# Reading the interface between a minibinder and YfmJ

The target was YfmJ, a putative bacterial NADP-dependent oxidoreductase.

Target sequence: MDRAGAIASFDALAAHAVEEDANCQWRIARRPVGNVEPEDFEWRVTDIPEPGEGEVLLKTLYLGLAPVMRFYMQGTARTGDAGLEIGDVIHGRGVAQVVKSRHPGWREGEIVQGQMGWQTWKVSAMTAQEKFFRMPKNGLPAALGAGVLGMTGLSAHAGFFACGDPKPEDRMVLSGAAGGVGSMVAQMAAKVVGCDVVGMAGGPEKCDFIRSLGCSEAIDYRSEDIPGRLDALRPDGIDLYFDNVGGETLEAVLERLRMHARVVLCGSISEYTRDEPFALPNYTRLRATDSVMRGFFVYNHLDRWDAVMEEMAGWITDGRLKPVQDIEQGFAAMPRALARLYHGGNVGVQCCSVRGEPEEWL

The starting design was a 75-residue minibinder: MSEKLRNTTRKVLFEVLYAALKYMKDKAEGKLEGSEEDVDKDIELLQKQAKILKAMLGTEDYEEVLEEAKEELAQ

Backbone model:
């Protein structure tokens, strides 16, 4: 028994540890402090639930991972979603197949995406709060519903287009450019609109990656002085800033705005594990340039779902948008995958393959 | 948990715990190649894997397997 063999044995177990005759669940066991740890989670095995009238039985294919989960694990409510109580199934979006249906709107064999929770089976009344959407059979993988053709994709699209109002040749800066939302925005900005994009990412490999997505320059926030690099790369200032990070990075950008700049607040991942909020001292810099700083939340943009998903699928098909997914294998890997997200260990949209692609898609 | 999955998970837990304990022992005795940082990362990885397996099995199974791994290392 050696270290390499032990690591391989765990990965093999994680990839295949799904009981076909039971419902496996990850539940919250305690409130995290800092990053999530394995002890914050509890594994539970229950019977496969049976759907009653008006319900469906869903079989989980993929589960997504999102930075906002840290807030819900603290018990904090967010728009439309309640915080977790100790013992709750950890909530989260996933891709699933309808296996049984007693619901008039949903048929057996359909692939859906929505609030699955961290579990391998779910019974659902398919309520508006669960935000289930049918995935069309269009030749693209079902896995994309946990990323670019799902809620993360809608966030990227709404933030960039509706809030950012991007224009060709905009002098753009993008934080978190190697992440789930960031990697989509980099490509849409460079390849759909024609912005000049300076991306920020952690480490030389991620910086090479975001250049390959269409960023003209990259800033390695782990080794470089962000204010100094912004001065060098944006000497005439910034037209558009798309923010996934917040904190000191946002502060540095606000000192360097052009007239009528747009600052889009999509996320603030630097805040998610902080004990105290960052006190942004310089928001009044917006006055000098008639600039706008605008937040949004994806649940306020759901009316555009079908149009956005069709448009993004088209960009995937014509090569302007390359889906980048960081897929961990196995339901048992969910706690590790979430912890890795907060250390910036992912490239692109992070998810776990529970069962993978469906054998049949109606 | 099915008996088959439990037995497989216990076997993997033994392998992970034994590797972690042996790696820590070899580090303490100066027998490992590589930087101290890389050695510490490997130990942490194995320890976190063991904690995930504990969450799957429960405390009683975990402690039984831990004792088995300690006894094996002591030979």
């Amino acid at each position: 028994m050696d270290r390499a063999g032990a690591i391989a044995s765990f990965d093999a177990l994680a990839a295949h540890a799904v009981e076909e005759d039971a419902n496996c669940q990850w539940r919250i066991a305690r409130r995290p402090v800092g990053n999530v740890e394995p002890e914050d989670f509890e594994w539970r095995v229950t019977d496969i639930p049976e759907p009653g009238e008006g319900e469906v039985l869903l079989k989980t294919l993929y589960l997504g991972l999102a930075p906002v989960m840290r807030f819900y694990m603290q018990g904090t409510a967010r728009t439309g979603d309640a915080g977790l109580e100790i013992g709750d199934v950890i909530h989260g979006r996933g891709v699933a197949q309808v296996v049984k249906s007693r619901h008039p709107g949903w048929r057996e064999g359909e692939i859906v995406q929505g609030q699955m929770g961290w579990q391998t089976w779910k019974v659902s009344a398919m309520t508006a709060q669960e935000k289930f959407f049918r995935m069309p059979k269009n030749g693209l993988p079902a896995a994309l519903g946990a990323g670019v053709l799902g809620m993360t994709g809608l966030s990227a699209h709404a933030g960039f287009f509706a809030c950012g109002d991007p224009k060709p040749e905009d002098r753009m800066v993008l934080s978190g450019a190697a992440g789930g939302v960031g990697s989509m925005v980099a490509q849409m900005a460079a390849k759909v609109v024609g912005c000049d994009v300076v991306g920020m990412a952690g480490g030389p490999e991620k910086c090479d990656f975001i250049r390959s997505l269409g960023c003209s320059e990259a800033i390695d926030y782990r080794s470089e002085d962000i204010p100094g690099r912004l001065d060098a790369l944006r000497p005439d200032g910034i037209d558009l800033y798309f923010d996934n990070v917040g904190g000191e990075t946002l502060e540095a950008v606000l000192e360097r705005l052009r007239m009528h700049a747009r600052v889009v607040l999509c996320g603030s991942i630097s805040e998610y594990t902080r004990d105290e909020p960052f006190a942004l001292p310089n928001y009044t810099r917006l006055r000098a340039t008639d600039s706008v700083m605008r937040g949004f939340f994806v649940y306020n943009h759901l009316d555009r779902w079908d149009a956005v998903m069709e448009e993004m699928a088209g960009w995937i098909t014509d090569g302007r948008l390359k889906p980048v997914q960081d897929i961990e294998q196995g339901f048992a890997a969910m706690p590790r995958a979430l912890a890795r997200l907060y250390h910036g260990g992912n490239v692109g949209v992070q998810c776990c393959s529970v069962r993978g692609e469906p054998e049949e898609w109606l | 948990m099915s008996e088959k999955l439990r037995n497989t998970t216990r076997k993997v837990l033994f392998e992970v715990l034994y590797a972690a304990l042996k790696y820590m022992k070899d580090k303490a005795e100066g027998k490992l190649e590589g930087s101290e940082e890389d050695v510490d990362k490997d130990i942490e990885l194995l320890q976190k894997q063991a904690k995930i397996l504990k969450a799957m099995l429960g405390t009683e199974d975990y402690e039984e397997v831990l004792e088995e791994a300690k006894e094996e290392l002591a030979q």

Every structure and binding outcome here was predicted by computer, and none was measured.

The binder lay against the target with two helices. Helix 1 ran along target M1, R3, S9, F10, L13 and A17, and the loop before it hydrogen-bonded to target E19. Helix 2 gathered Q49, I52 and L53 around target F10 and also reached the target's I7, W26, P38 and W43. Each round made one or more swaps in the reference, the best design so far, and compared the variant with it.

## The target's N-terminus and F10

Round 1 made Y18W in helix 1, where the tyrosine only grazed target M1. Predicted affinity hardly moved, and the reference stayed. The tryptophan grazed the same residue, so the larger ring apparently found little extra surface to cover.

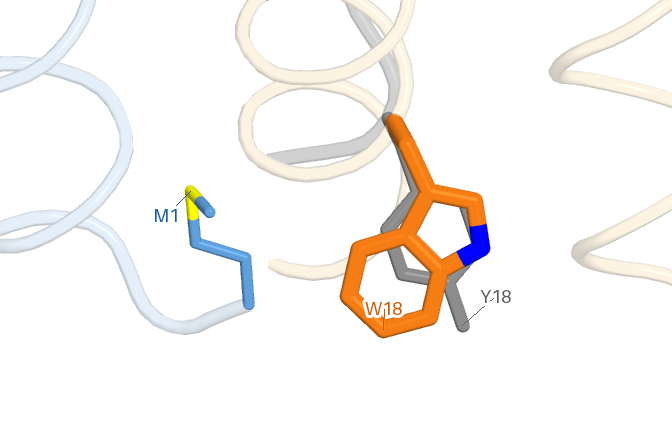
Y18W beside target M1, with the old side chain in gray, the new one in orange and the target in blue. In every panel, a dashed line is a polar contact in that particular model; only those that persist from model to model count as bonds in the text.

Round 2 tried Q49I in helix 2, replacing a glutamine that rested against target F10. The variant was far less likely to bind, by the model, and was dropped. It could not be placed reliably on the target, so no contacts explained the loss.

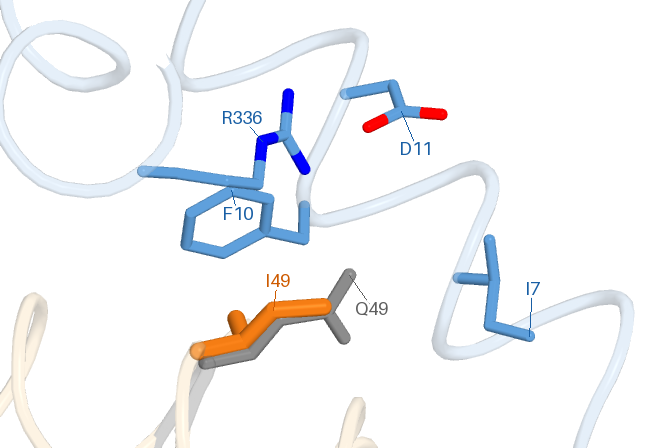
Q49I laid onto the earlier design's pose, near target I7, F10, D11 and R336.

Round 3 combined Y18H, at the edge of target M1, with Q49N, against target F10. Predicted affinity rose sharply, and this variant became the reference. H18 had no stable contact, while N49 stayed on F10 and added a hydrogen bond to target R336. Binder Y23 also gained one to target R3. The shorter amide may have suited a site flanked by a ring and an arginine, although neither swap was tested alone.

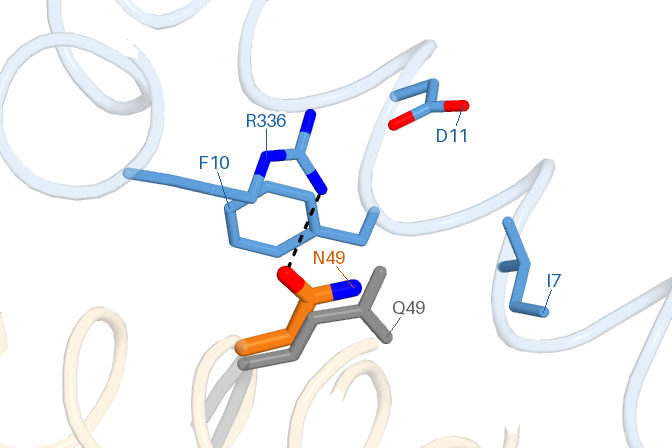
Q49N among target I7, F10, D11 and R336.

## Helix 1 and the loop before it

Round 4 paired T9F with Y23R. The threonine had lain against target L13, and the tyrosine had leaned on target R3 and hydrogen-bonded to it. The pair ranked far worse and was discarded. F9 still met L13, but R23 put a positive charge beside that of R3. Repulsion was a plausible cause, though the bulk of F9 could also have mattered.

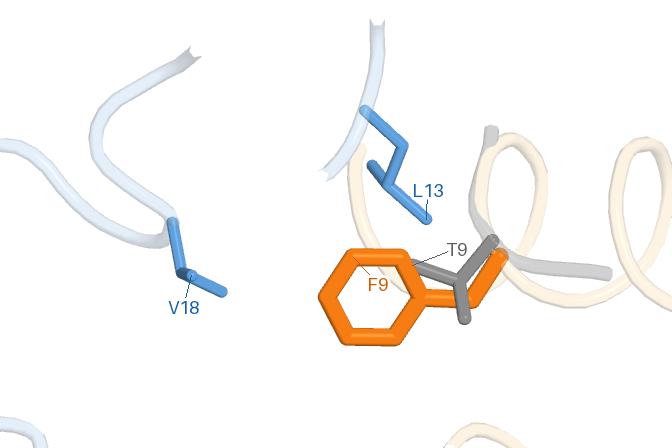
T9F next to target L13 and V18.

In round 5, M1I changed the binder's first residue, which brushed target E19, W43 and V45. The predicted effect was neutral, leaving the reference in place. The isoleucine made only glancing contact with E19 and V45, suggesting that this loop position contributed little.

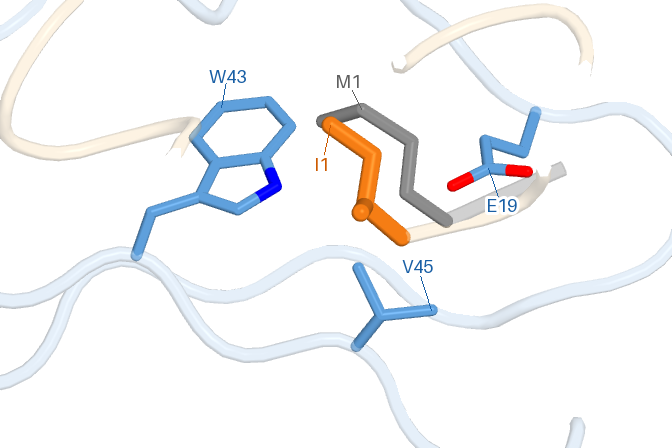
Binder swap M1I near target E19, W43 and V45.

## Helix 2 and the margins of the site

Round 6 brought N49Y and A55V. The asparagine had touched target F10 and bonded to R336, and the alanine had sat against target W26. Together the swaps were predicted to diminish binding greatly, and neither was kept. Y49 retained both partners, including the hydrogen bond, and added target I7, while V55 added target E42. However, binder I52 lost W26, and binder Y23 lost its bond to R3. The larger side chains may have gained their contacts by displacing others.

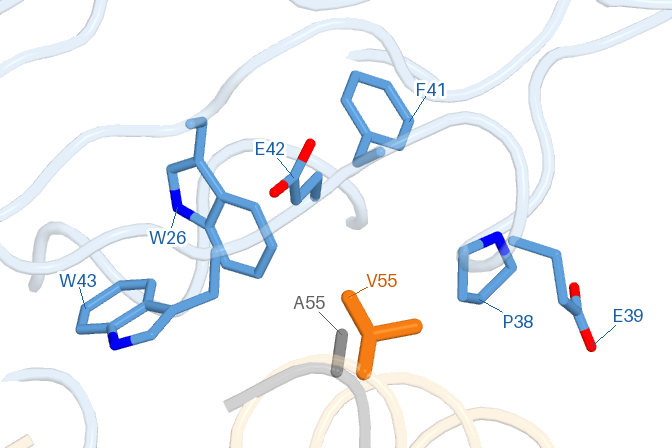
A55V with target W26, P38, E39, F41, E42 and W43.

Round 7 made S2R and L45W. The serine had hydrogen-bonded to target E19 through both backbone and side chain, and the leucine had covered target I7. Predicted affinity fell, so the reference stood. R2 left E19 for target V45 and a salt bridge with target D47, while W45 touched target I7 and R336. Giving up the serine's bonds may have cost more than the new contacts returned, but the two effects were not separated.

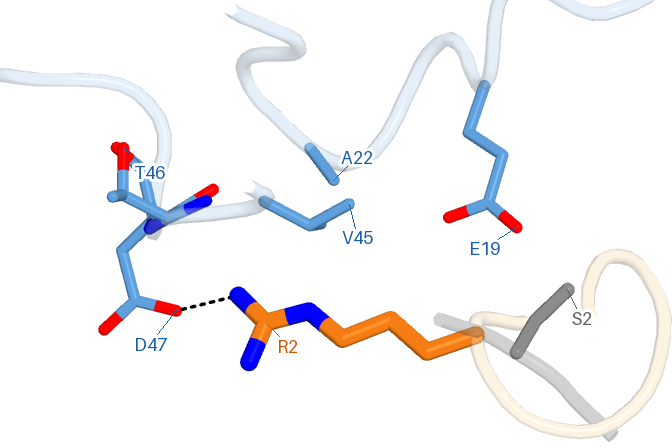
S2R near target E19, A22, V45, T46 and D47.

## Around target R3 and E39

Round 8 altered two partners of target R3 with Y23F and D42A. Both had lain against the arginine, the tyrosine forming a hydrogen bond and the aspartate a salt bridge. The predicted effect was negative, and the variant was set aside. F23 still touched R3 but had no hydroxyl to offer, and A42 scarcely reached it. Removing both polar interactions probably left the buried part of the arginine poorly satisfied.

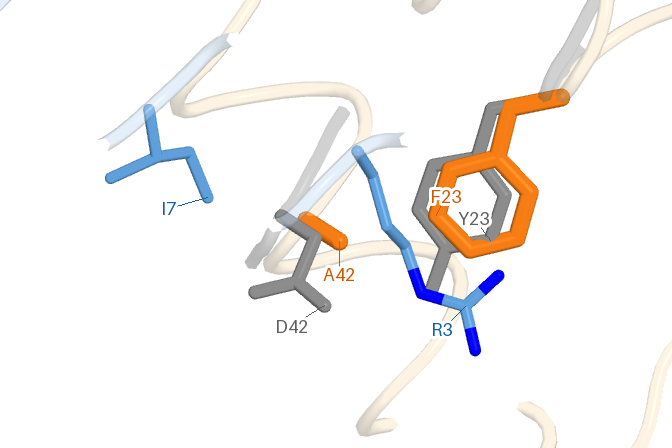
Y23F and D42A beside target R3 and I7.

Round 9 tested K51N, at a lysine that lay over target P38 and E39 and formed a salt bridge with the latter. It ranked about level with the reference and was not carried forward. The asparagine kept both neighbors and hydrogen-bonded to E39, while binder Y23 lost its bond to R3. A positive charge seemed dispensable at position 51.

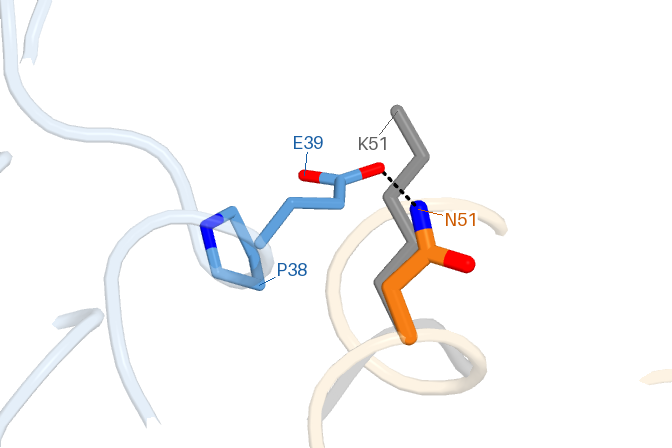
K51N against target P38 and E39.

Round 10 made Y23E, replacing the tyrosine that touched and hydrogen-bonded to target R3. The swap was predicted to boost binding and gave the new reference. E23 formed a salt bridge with R3. Nearby, binder E33 gained a backbone hydrogen bond to R3, binder L46 met the same arginine, and binder D42 reached target I7, though binder K51 no longer packed against E39. The complementary charge, the closer fit around it, or both could have accounted for the gain.

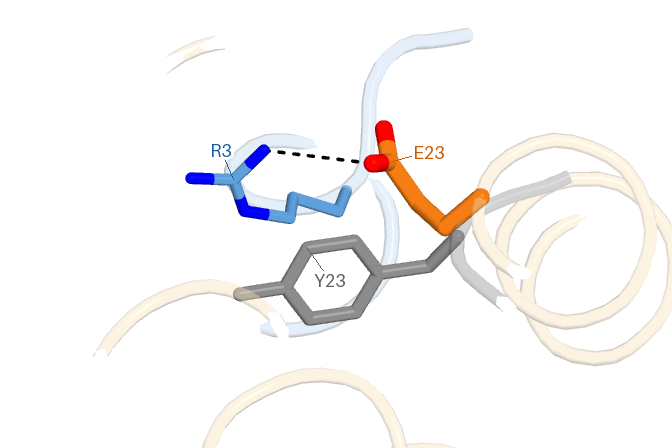
Y23E facing target R3.

## The hydrophobic stretch from target I7 to A17

Round 11 introduced T8F, at a threonine just within reach of target L13, and L53F, at a leucine set against target F10. Predicted affinity fell steeply, and both were dropped. The model found no dependable binding arrangement, so crowding by the two rings remained only a guess.

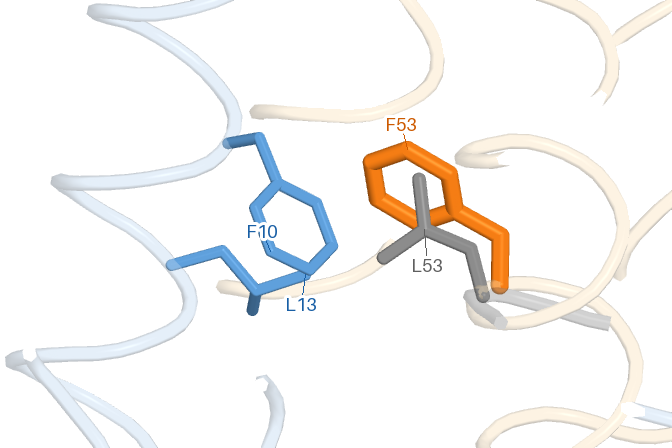
L53F near target F10 and L13.

In round 12, L45Q replaced the leucine on target I7. The model judged binding about equally likely, and the reference was unchanged. The glutamine still rested on I7, although binder M1 lost contact with target W43. Its methylene groups may have supplied the modest packing this position needed.

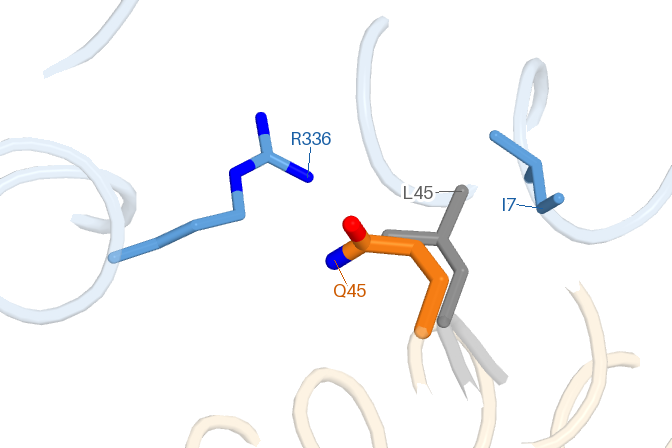
L45Q with target I7 and R336.

Round 13 joined L5N to E23I. The leucine had contacted target A17 and E19, and the glutamate had held its salt bridge with target R3. Predicted affinity stayed about the same, so L5 and E23 remained. N5 gave up A17 but hydrogen-bonded to E19, and I23 touched R3 without pairing with its charge. Elsewhere, binder K48 and K51 gained packing while binder M1 and L46 lost some. Gains may have offset losses, or the salt bridge may have mattered less than round 10 suggested.

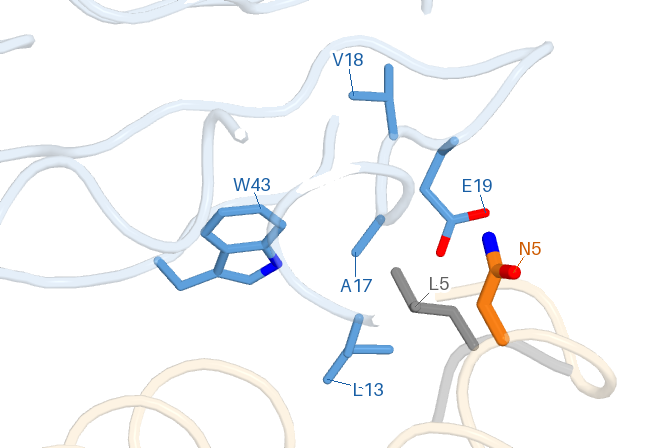
L5N among target L13, A17, V18, E19 and W43.

## Both helices, from target M1 to R336

Round 14 made A19V and K48T. In the reference, the alanine only skimmed target M1, D2, R3 and A6, and the lysine had slight contact with target P38. The variant ranked better and took over as the reference. V19 now sat snugly against those N-terminal residues, and T48 met target R336. Binder K51 regained its packing on E39, while binder L46 lost R3. Valine plausibly filled a small gap, but the credit could not be divided between the swaps.

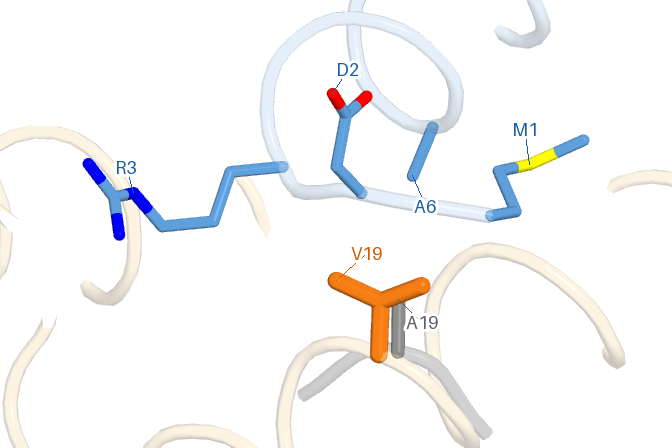
A19V beside target M1, D2, R3 and A6.

Round 15 tried V12R and N49F. The valine had nestled among target S9, F10 and L13, and the asparagine had linked target F10 and R336. The predicted effect was strongly negative, and the reference held. R12 lost F10, and F49 touched target I7, F10 and R336 but made no hydrogen bond. Binder D42, L45 and L46 lost contacts too. A charge at a hydrophobic site and a ring in place of a small amide were both likely liabilities.

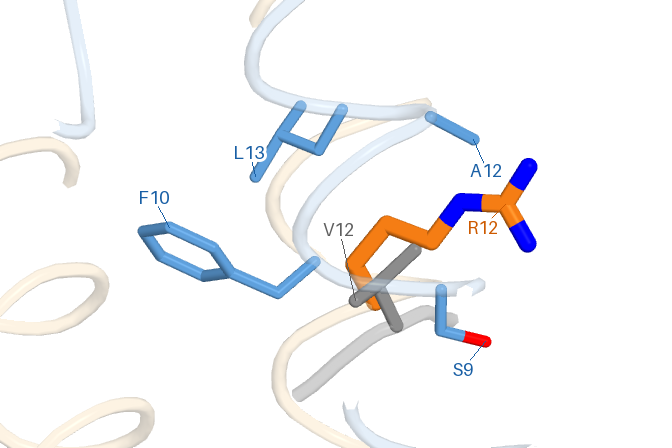
V12R near target S9, F10, A12 and L13.

Round 16 combined T9Y, at the threonine on target L13, with L53F, at the leucine on target F10. By the model, this variant was much less likely to bind, and it was not kept. Y9 added a hydrogen bond to the backbone of target A17, and F53 extended to L13. Yet binder L5 came off A17 and binder V12 came off F10. As in round 6, added bulk seemed to displace existing packing.

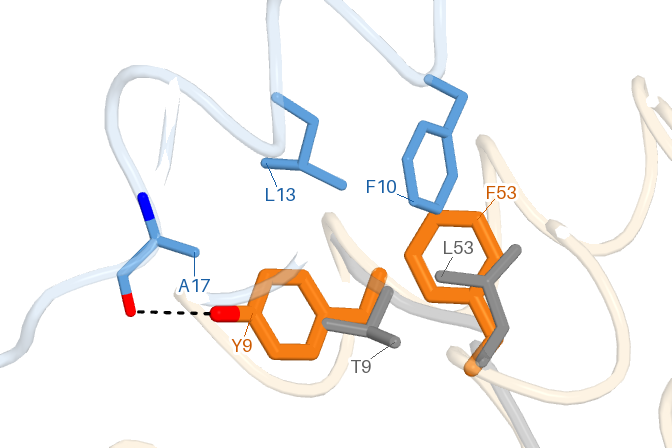
T9Y and L53F with target F10, L13 and A17.

Round 17 made L45I, at a leucine that by then touched both I7 and R336 of the target. The ranking was essentially unchanged, and the leucine stayed. Isoleucine kept I7 but not R336, suggesting that the latter contact added little from this position.

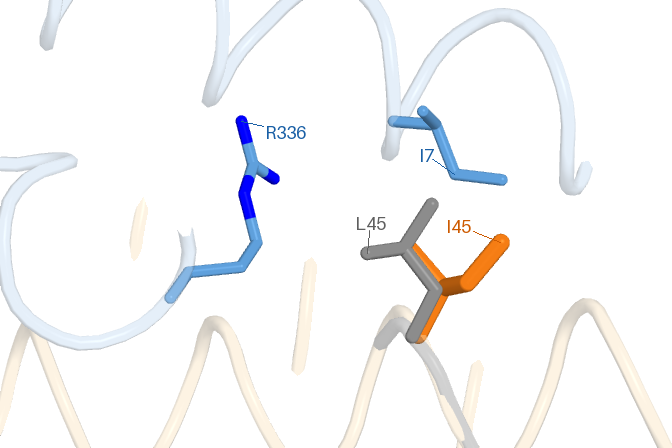
L45I next to target I7 and R336.

## What the target asked of a binder

The best design was the round 14 variant, carrying Y18H, A19V, Y23E, K48T and Q49N. It ranked far better than the start, and its interface was predicted with confidence.

Final sequence: MSEKLRNTTRKVLFEVLHVALKEMKDKAEGKLEGSEEDVDKDIELLQTNAKILKAMLGTEDYEEVLEEAKEELAQ

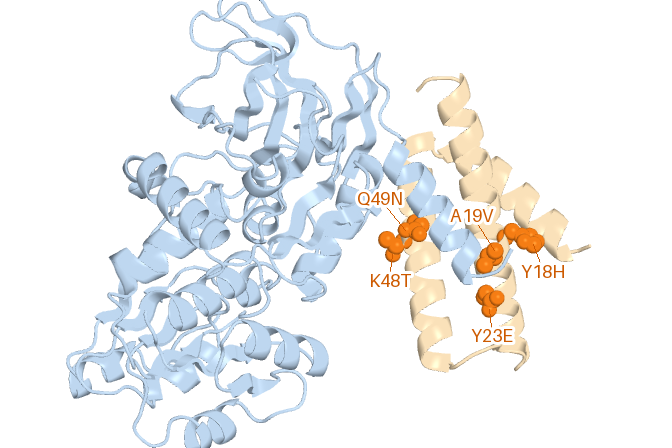
The final complex, with the target in pale blue, the binder in pale orange and the side chains that differ from the start as orange spheres.

The predictions favored a compact hydrophobic center, with binder V12, I52 and L53 around target F10, T9 on target L13, and A55 and M56 on target W26 and W43, respectively. At binder position 49 they favored a short amide bonded to target R336. Isoleucine there ranked far worse on its own, as did tyrosine and phenylalanine alongside other swaps.

Around target R3, the preferred design offered the acidic E23 and D42, with the small hydrophobic V19 close by, although isoleucine at 23 was tolerated in one pairing. Binder S2 held target E19, and T48 lay against target R336. Binder positions 1, 18, 45 and 51 each accepted single swaps with little predicted change.

The predictions argued against arginine at binder positions 2, 12 and 23, against removing the polar groups at 23 and 42 together, and against aromatic rings at 9, 49 and 53. Those warnings all came from paired swaps, so they were less certain for any one residue. Overall, the model favored modest side chains that complemented the target and left the surrounding packing largely intact.